Biochemist: What surface of the target does this nanobody cover?

Structural biologist: A mostly helical patch on the cell division protein SepF from an unclassified Candidatus Hadarchaeia, with neighbouring strands and loops. Structures and binding effects here are a model's predictions, presumably sensible guesses but never measurements.

Biochemist: Here are the sequences, numbered consecutively rather than by an antibody scheme.

Target, possibly a single domain: MESLKRFFKGGPRRPEKIGEDIPVLEIEEAPKVKGPSDIEPIYVKSMDMQSLVDVQEAAEELRAGNLVILDITPLMNQDPAELKRAIDQLKGIAQGVGGDIGRLTESKVIATPKFVRIQFKKVGA

Starting nanobody: DVQLQESGGGSVQAGGSLTLSCTASGLNVSRLPMGWYRQAPGKERELIATISSDGSTRYKDSVQGRFIITRDNTGDNTKSTVTLQMNRLKPEDTAVYYCNTLDTFTWEETWGQGTRVTVSS

Computed backbone of the complex, before any changes:
Amino acid sequence: MESLKRFFKGGPRRPEKIGEDIPVLEIEEAPKVKGPSDIEPIYVKSMDMQSLVDVQEAAEELRAGNLVILDITPLMNQDPAELKRAIDQLKGIAQGVGGDIGRLTESKVIATPKFVRIQFKKVGA
Amino acid sequence: DVQLQESGGGSVQAGGSLTLSCTASGLNVSRLPMGWYRQAPGKERELIATISSDGSTRYKDSVQGRFIITRDNTGDNTKSTVTLQMNRLKPEDTAVYYCNTLDTFTWEETWGQGTRVTVSS
Repeated sequence: MESLKRFFKGGPRRPEKIGEDIPVLEIEEAPKVKGPSDIEPIYVKSMDMQSLVDVQEAAEELRAGNLVILDITPLMNQDPAELKRAIDQLKGIAQGVGGDIGRLTESKVIATPKFVRIQFKKVGA
Repeated sequence: DVQLQESGGGSVQAGGSLTLSCTASGLNVSRLPMGWYRQAPGKERELIATISSDGSTRYKDSVQGRFIITRDNTGDNTKSTVTLQMNRLKPEDTAVYYCNTLDTFTWEETWGQGTRVTVSS
């Protein structure tokens, strides 16, 4: 266990070589170098949206770093106003984790986690 | 932008019938779900019937068998008229009735202005 002895005189003091006592900012983002077998998979999970409860399940997947594809048909047929509320909640959750939300098809919505953005192109591009 | 126009409200005696109409206008409105909701005095707004783009219907249990929702679309998909036939009306059906649609491409919700239905005992 080292101590900051200023160095060694009971009081902090700057050494003549300016900057030696400046704290090094620990940069968290320096990634570990991983071997090929250490890569954690990212999942694309599929689920039905039948009620607002399903939004919370999707939220947990987004926080875990996974993508979620939701079939909106059950809730759309059941209660369009509640579907609107569910989509607003999911949009807020996706934005809050730094992800994205988009419509894949007439019946499917995709939500993405941090660092994943959705881009749409013409079919056959 | 989707536009909605409601009509058909009014006052009836218990046991009577009314027909509500809601016309949606806009690009591809025939592909959007539409529904009828109601709000009785002092109560929260509640869903009573929905109809999907393929004509599938769902009803709240309290109106099942008494209310019938139907849909008629123009061939160019720019107008959709949803009709709610309300039969055997009861005083507890008294409420302001609203139609609703959700544009599932923009996620914009549109509500009608509301039409009052009063059922006298």

What does P to A at position 33 do?

Structural biologist: The binder's P33, in CDR1, rests against target M76 and P80. The design is predicted to bind far worse and has no reliable placement. Alanine offers less nonpolar surface, which may matter in this sequence context.

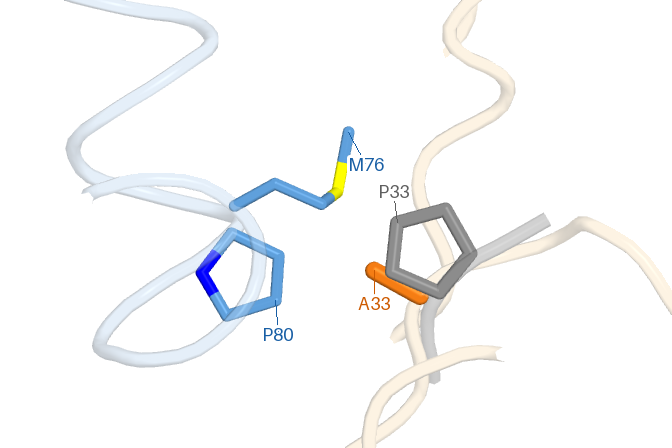
P to A at position 33 near target M76 and P80, with the old side chain gray, the new one orange and target residues blue. Here and below, any dashes link polar atoms that lie close in one sampled model; the discussion ignores those that don't recur across predictions.

Biochemist: What about F to Y at position 105 with W to L at position 107?

Structural biologist: In CDR3, F105 lies against target R103. W107 touches target I72, L83, I87 and V109, and its backbone hydrogen-bonds to K84. The calculation strongly disfavors the pair and leaves the pose uncertain. Leucine probably underfills that hydrophobic patch, though tyrosine may contribute too.

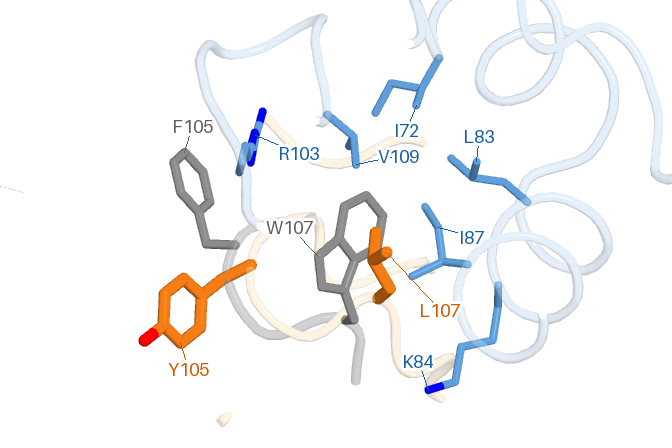
The substitutions at positions 105 and 107, laid onto the earlier pose near target I72, I87 and R103.

Biochemist: And E to Y at position 109?

Structural biologist: The binder's E109, also in CDR3, leans on target K84. A much weaker binder is expected, with no dependable pose. Losing a negative charge beside lysine is a plausible cause.

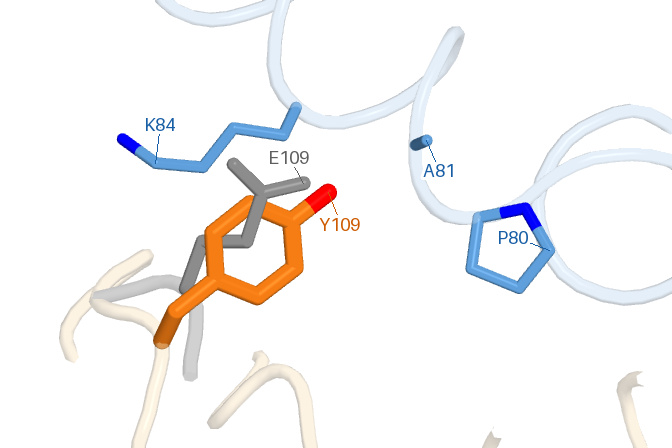
E to Y at position 109, near target P80, A81 and K84.

Biochemist: Take T to I at position 50 with T to V at position 104.

Structural biologist: T50, in CDR2, hydrogen-bonds to the backbone of target N77 and touches P80. T104, in CDR3, bonds through its backbone to target R103. Predicted binding is far worse, and the placement is unresolved. Both hydroxyls disappear; I suspect position 50 more, since valine keeps its backbone groups, but neither substitution is isolated.

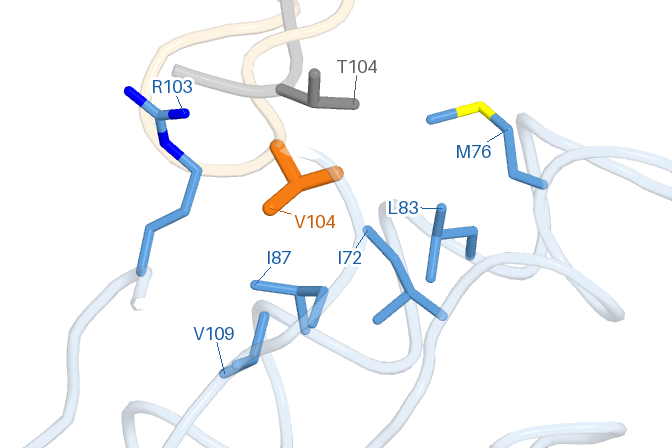
T to V at position 104, near target I72, M76 and R103.

Biochemist: How about R to K at position 58 with W to P at position 107?

Structural biologist: R58, in CDR2, grazes target N77 and Q78, while W107 covers the hydrophobic patch. This design is heavily disfavored by the calculation, which cannot place it confidently. Proline removes both the large ring and the backbone NH, making it the likelier cause.

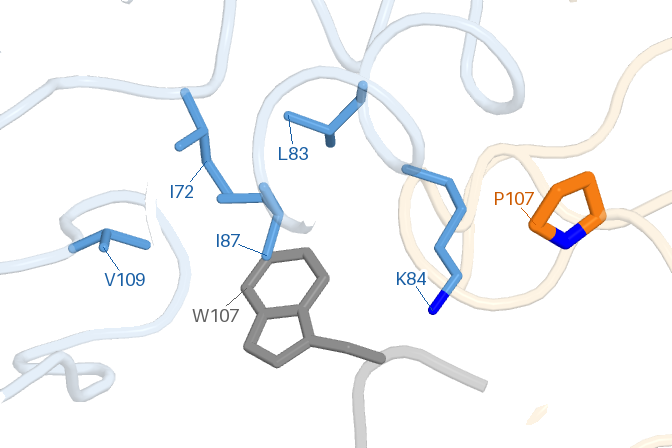
W to P at position 107, laid onto the earlier pose near target I72, L83, K84 and I87.

Biochemist: Suppose we make F to E at position 105 and W to F at position 107.

Structural biologist: Those are the rings against target R103 and the hydrophobic patch. The design is expected to be a far weaker binder, without a trustworthy pose. Glutamate could pair with arginine, but may not replace a flat ring, and phenylalanine is smaller than tryptophan. Either could be responsible.

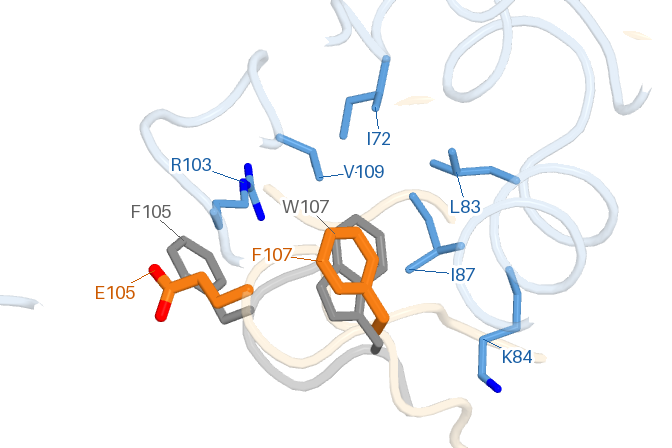
The substitutions at positions 105 and 107, near target I72, I87, R103 and V109.

Biochemist: What of R to K at position 58 with E to I at position 109?

Structural biologist: R58 skims target N77 and Q78, and E109 meets target K84. The pair is predicted to bind worse, though less drastically, and the pose stays doubtful. The lost acid may again matter, but lysine's share is unknown.

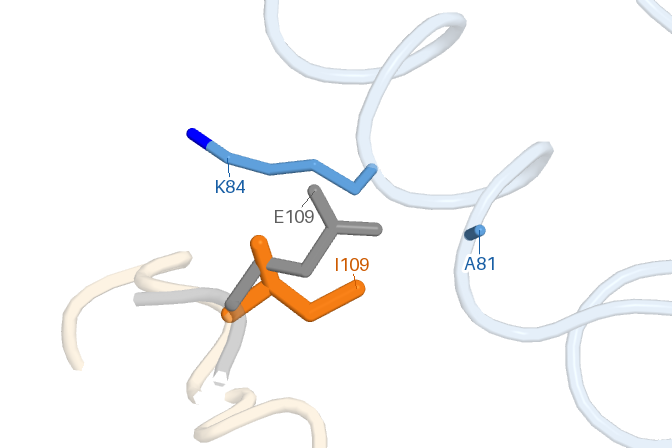
E to I at position 109, near target A81 and K84.

Biochemist: And S to Y at position 52 with S to H at position 53?

Structural biologist: These CDR2 serines brush target N77 and E106, respectively. The calculation disfavors the design by a wide margin and settles on no pose. Two rings may crowd a space suited to small residues.

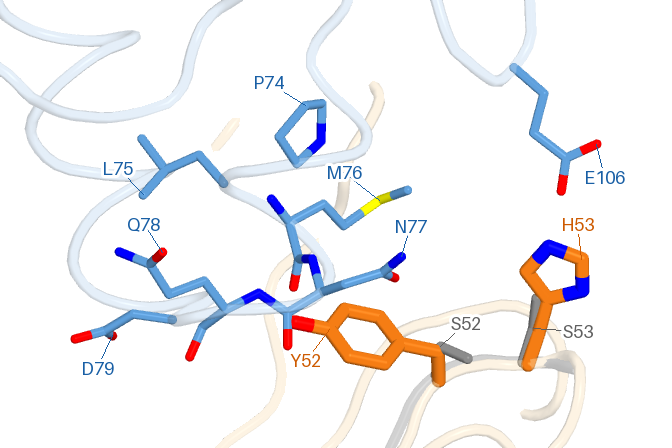
The substitutions at positions 52 and 53, laid onto the earlier pose near target N77 and E106.

Biochemist: What happens with R to N at position 58?

Structural biologist: The arginine has only glancing contact with target N77 and Q78. This design is predicted to bind better and becomes the best design so far. N58 hydrogen-bonds to the backbone of target N77, so a short amide seems to suit this edge better than a long, flexible cation.

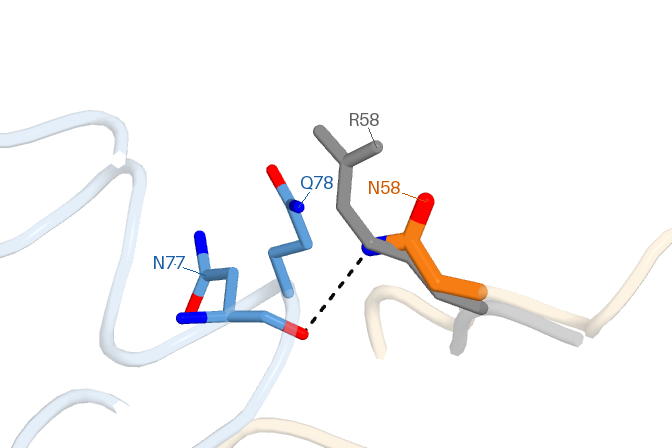
R to N at position 58, near target N77 and Q78.

Biochemist: Keeping N58, what about S to D at position 52?

Structural biologist: The serine just reaches target N77. A much weaker binder is expected, with uncertain placement. Aspartate may bring bulk and charge to a spot with no compensating partner.

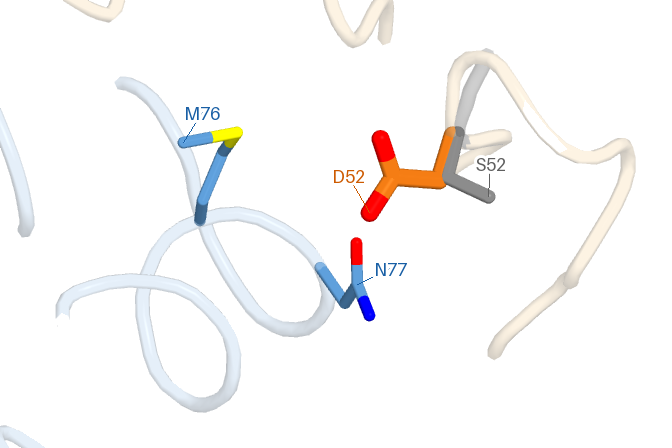
S to D at position 52, laid onto the earlier pose near target M76 and N77.

Biochemist: And P to D at position 33?

Structural biologist: Proline sits against target M76 and P80. Against the best design so far, this is strongly disfavored by the calculation, and no convincing pose emerges. Burying a carboxylate against nonpolar side chains is probably costly.

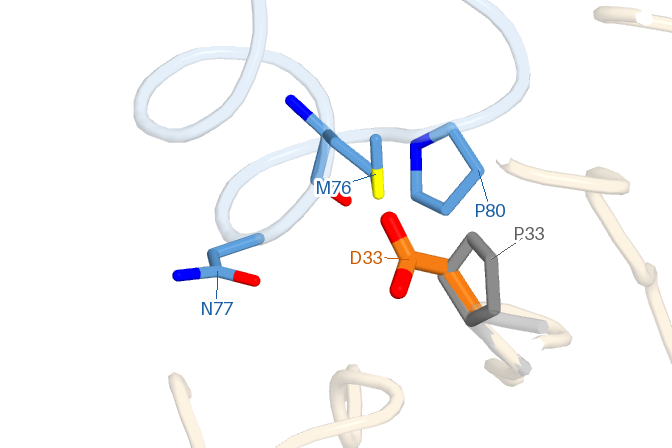
P to D at position 33, laid onto the earlier pose near target M76, N77 and P80.

Biochemist: How does P to A at position 33 fare with E to K at position 108?

Structural biologist: P33 touches target M76 and P80, while E108, in CDR3, has no persistent target contact. The calculation favors the pair, making this the best design so far. A33 retains the P80 contact, and K108 makes no steady one. The contacts do not explain the reversal from alanine alone; K108, the N58 background or both could be responsible.

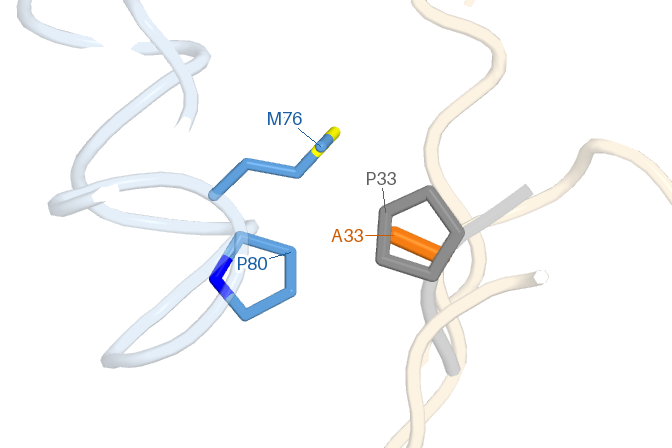
P to A at position 33, near target M76 and P80.

Biochemist: With A33, N58 and K108 in place, consider S to H at position 52 and E to Y at position 109.

Structural biologist: S52 lightly touches target N77, and E109 adjoins target K84. The design is predicted to bind far worse and cannot be placed reliably. Crowding at 52 and the missing acid at 109 would both fit the earlier results.

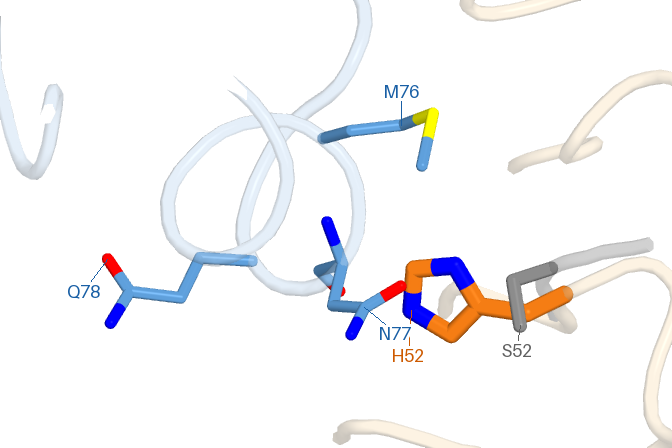
S to H at position 52, laid onto the earlier pose near target M76, N77 and Q78.

Biochemist: What about T to Q at position 50?

Structural biologist: The threonine bonds to the backbone of target N77 and touches P80. The result is expected to be a weaker binder. In a shifted pose, Q50 hydrogen-bonds to target D79 and the A81 backbone, while binder S52 and D54 gain contacts with N77. However, framework residue Y37 loses its own bonds to D79 and A81. The longer glutamine seems to take over Y37's partners, a poor trade.

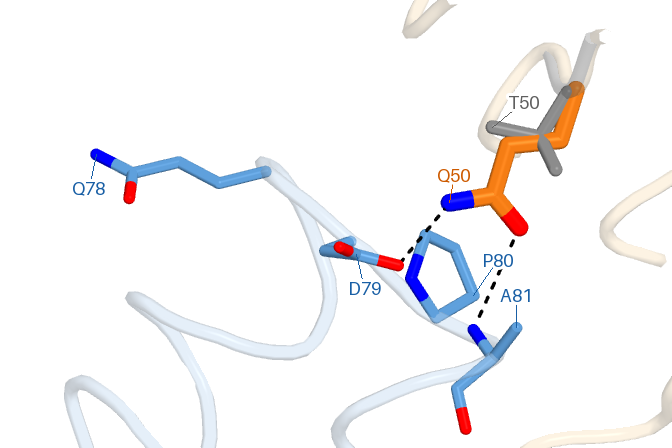
T to Q at position 50 near target D79, P80 and A81, with the old binder laid onto the new pose.

Biochemist: And N to G at position 28 with M to I at position 34?

Structural biologist: Neither CDR1 residue touches the target consistently. Predicted binding is better, so this is now the best design so far. The new residues make no steady contact either, but binder R31 gains a salt bridge with target E106, L32 meets M76, and T50 bonds to the Q78 backbone. The pair may reshape CDR1, though I cannot credit either alone.

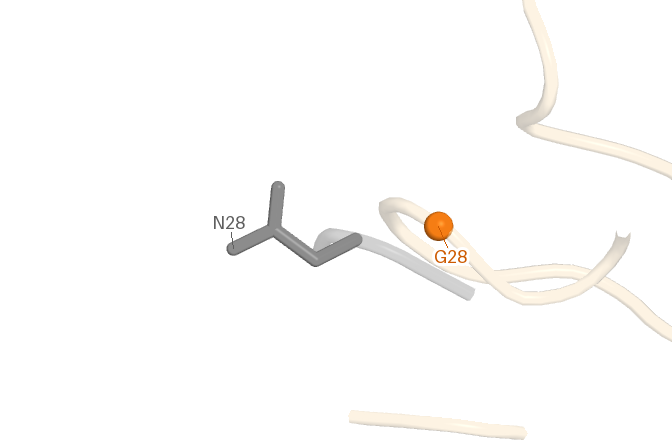
N to G at position 28, with no target residue close enough to draw.

Biochemist: On that background, what about F to S at position 105 with E to W at position 109?

Structural biologist: F105 lies along target R103, and E109 against target K84. The calculation strongly disfavors this design. S105 hardly reaches R103, and W109 spreads over P80, A81 and K84. The pose moves: binder T104 gains a hydrogen bond to R103 and R31 packs against E106, but Y37 loses its bonds to D79 and A81. The added contacts apparently cannot repay those losses.

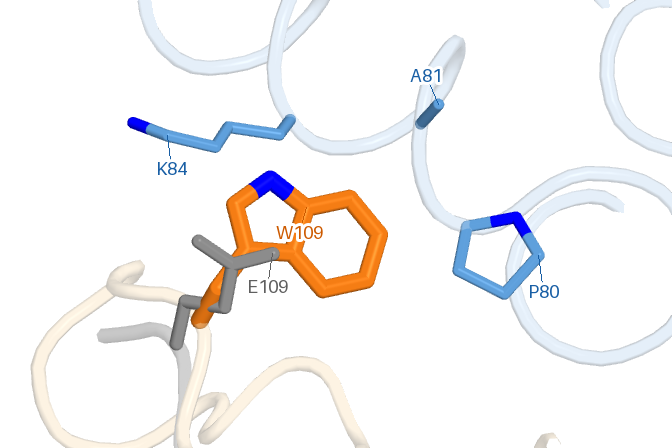
E to W at position 109 near target P80, A81 and K84, with the old binder laid onto the new pose.

Biochemist: Which design is best overall?

Structural biologist: The one carrying G28, A33, I34, N58 and K108. It is predicted to bind far better than the start, with a confidently modelled interface.

Its sequence: DVQLQESGGGSVQAGGSLTLSCTASGLGVSRLAIGWYRQAPGKERELIATISSDGSTNYKDSVQGRFIITRDNTGDNTKSTVTLQMNRLKPEDTAVYYCNTLDTFTWKETWGQGTRVTVSS

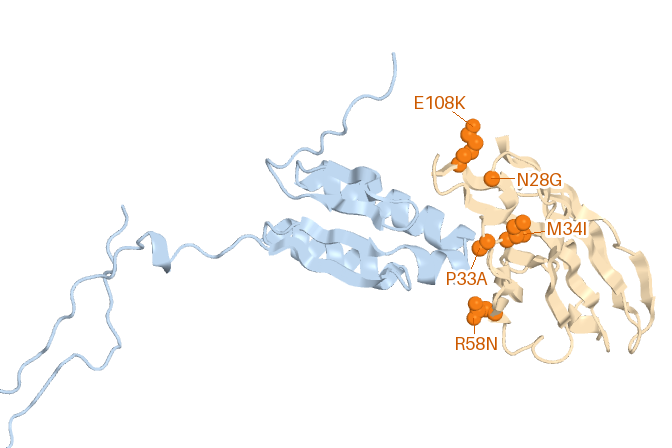
The final complex, with the target pale blue, the binder pale orange and side chains that differ from the start as orange spheres.

Biochemist: So what does this target want from a binder?

Structural biologist: The predictions favor tryptophan at binder position 107 over target I72, I87 and V109, with L102 and T104 covering nonpolar surface nearby. They favor phenylalanine at 105 against target R103, although 105 and 107 never change alone, and glutamate at 109 beside target K84. In the framework, Y37 bonds to target D79 and A81, flanked by L47 and W111.

In CDR2 they favor short, neutral, polar residues near target N77 and Q78: T50, S52 and N58, though N58's bond is not evident in the final model. In CDR1, R31 pairs with target E106, while L32 and A33 meet M76, with alanine's success depending on context.

They argue against aspartate at 33, bulk or charge at 52, shrinking 107, replacing the acid at 109 with a hydrophobic residue, and new contacts that cost Y37 its hydrogen bonds.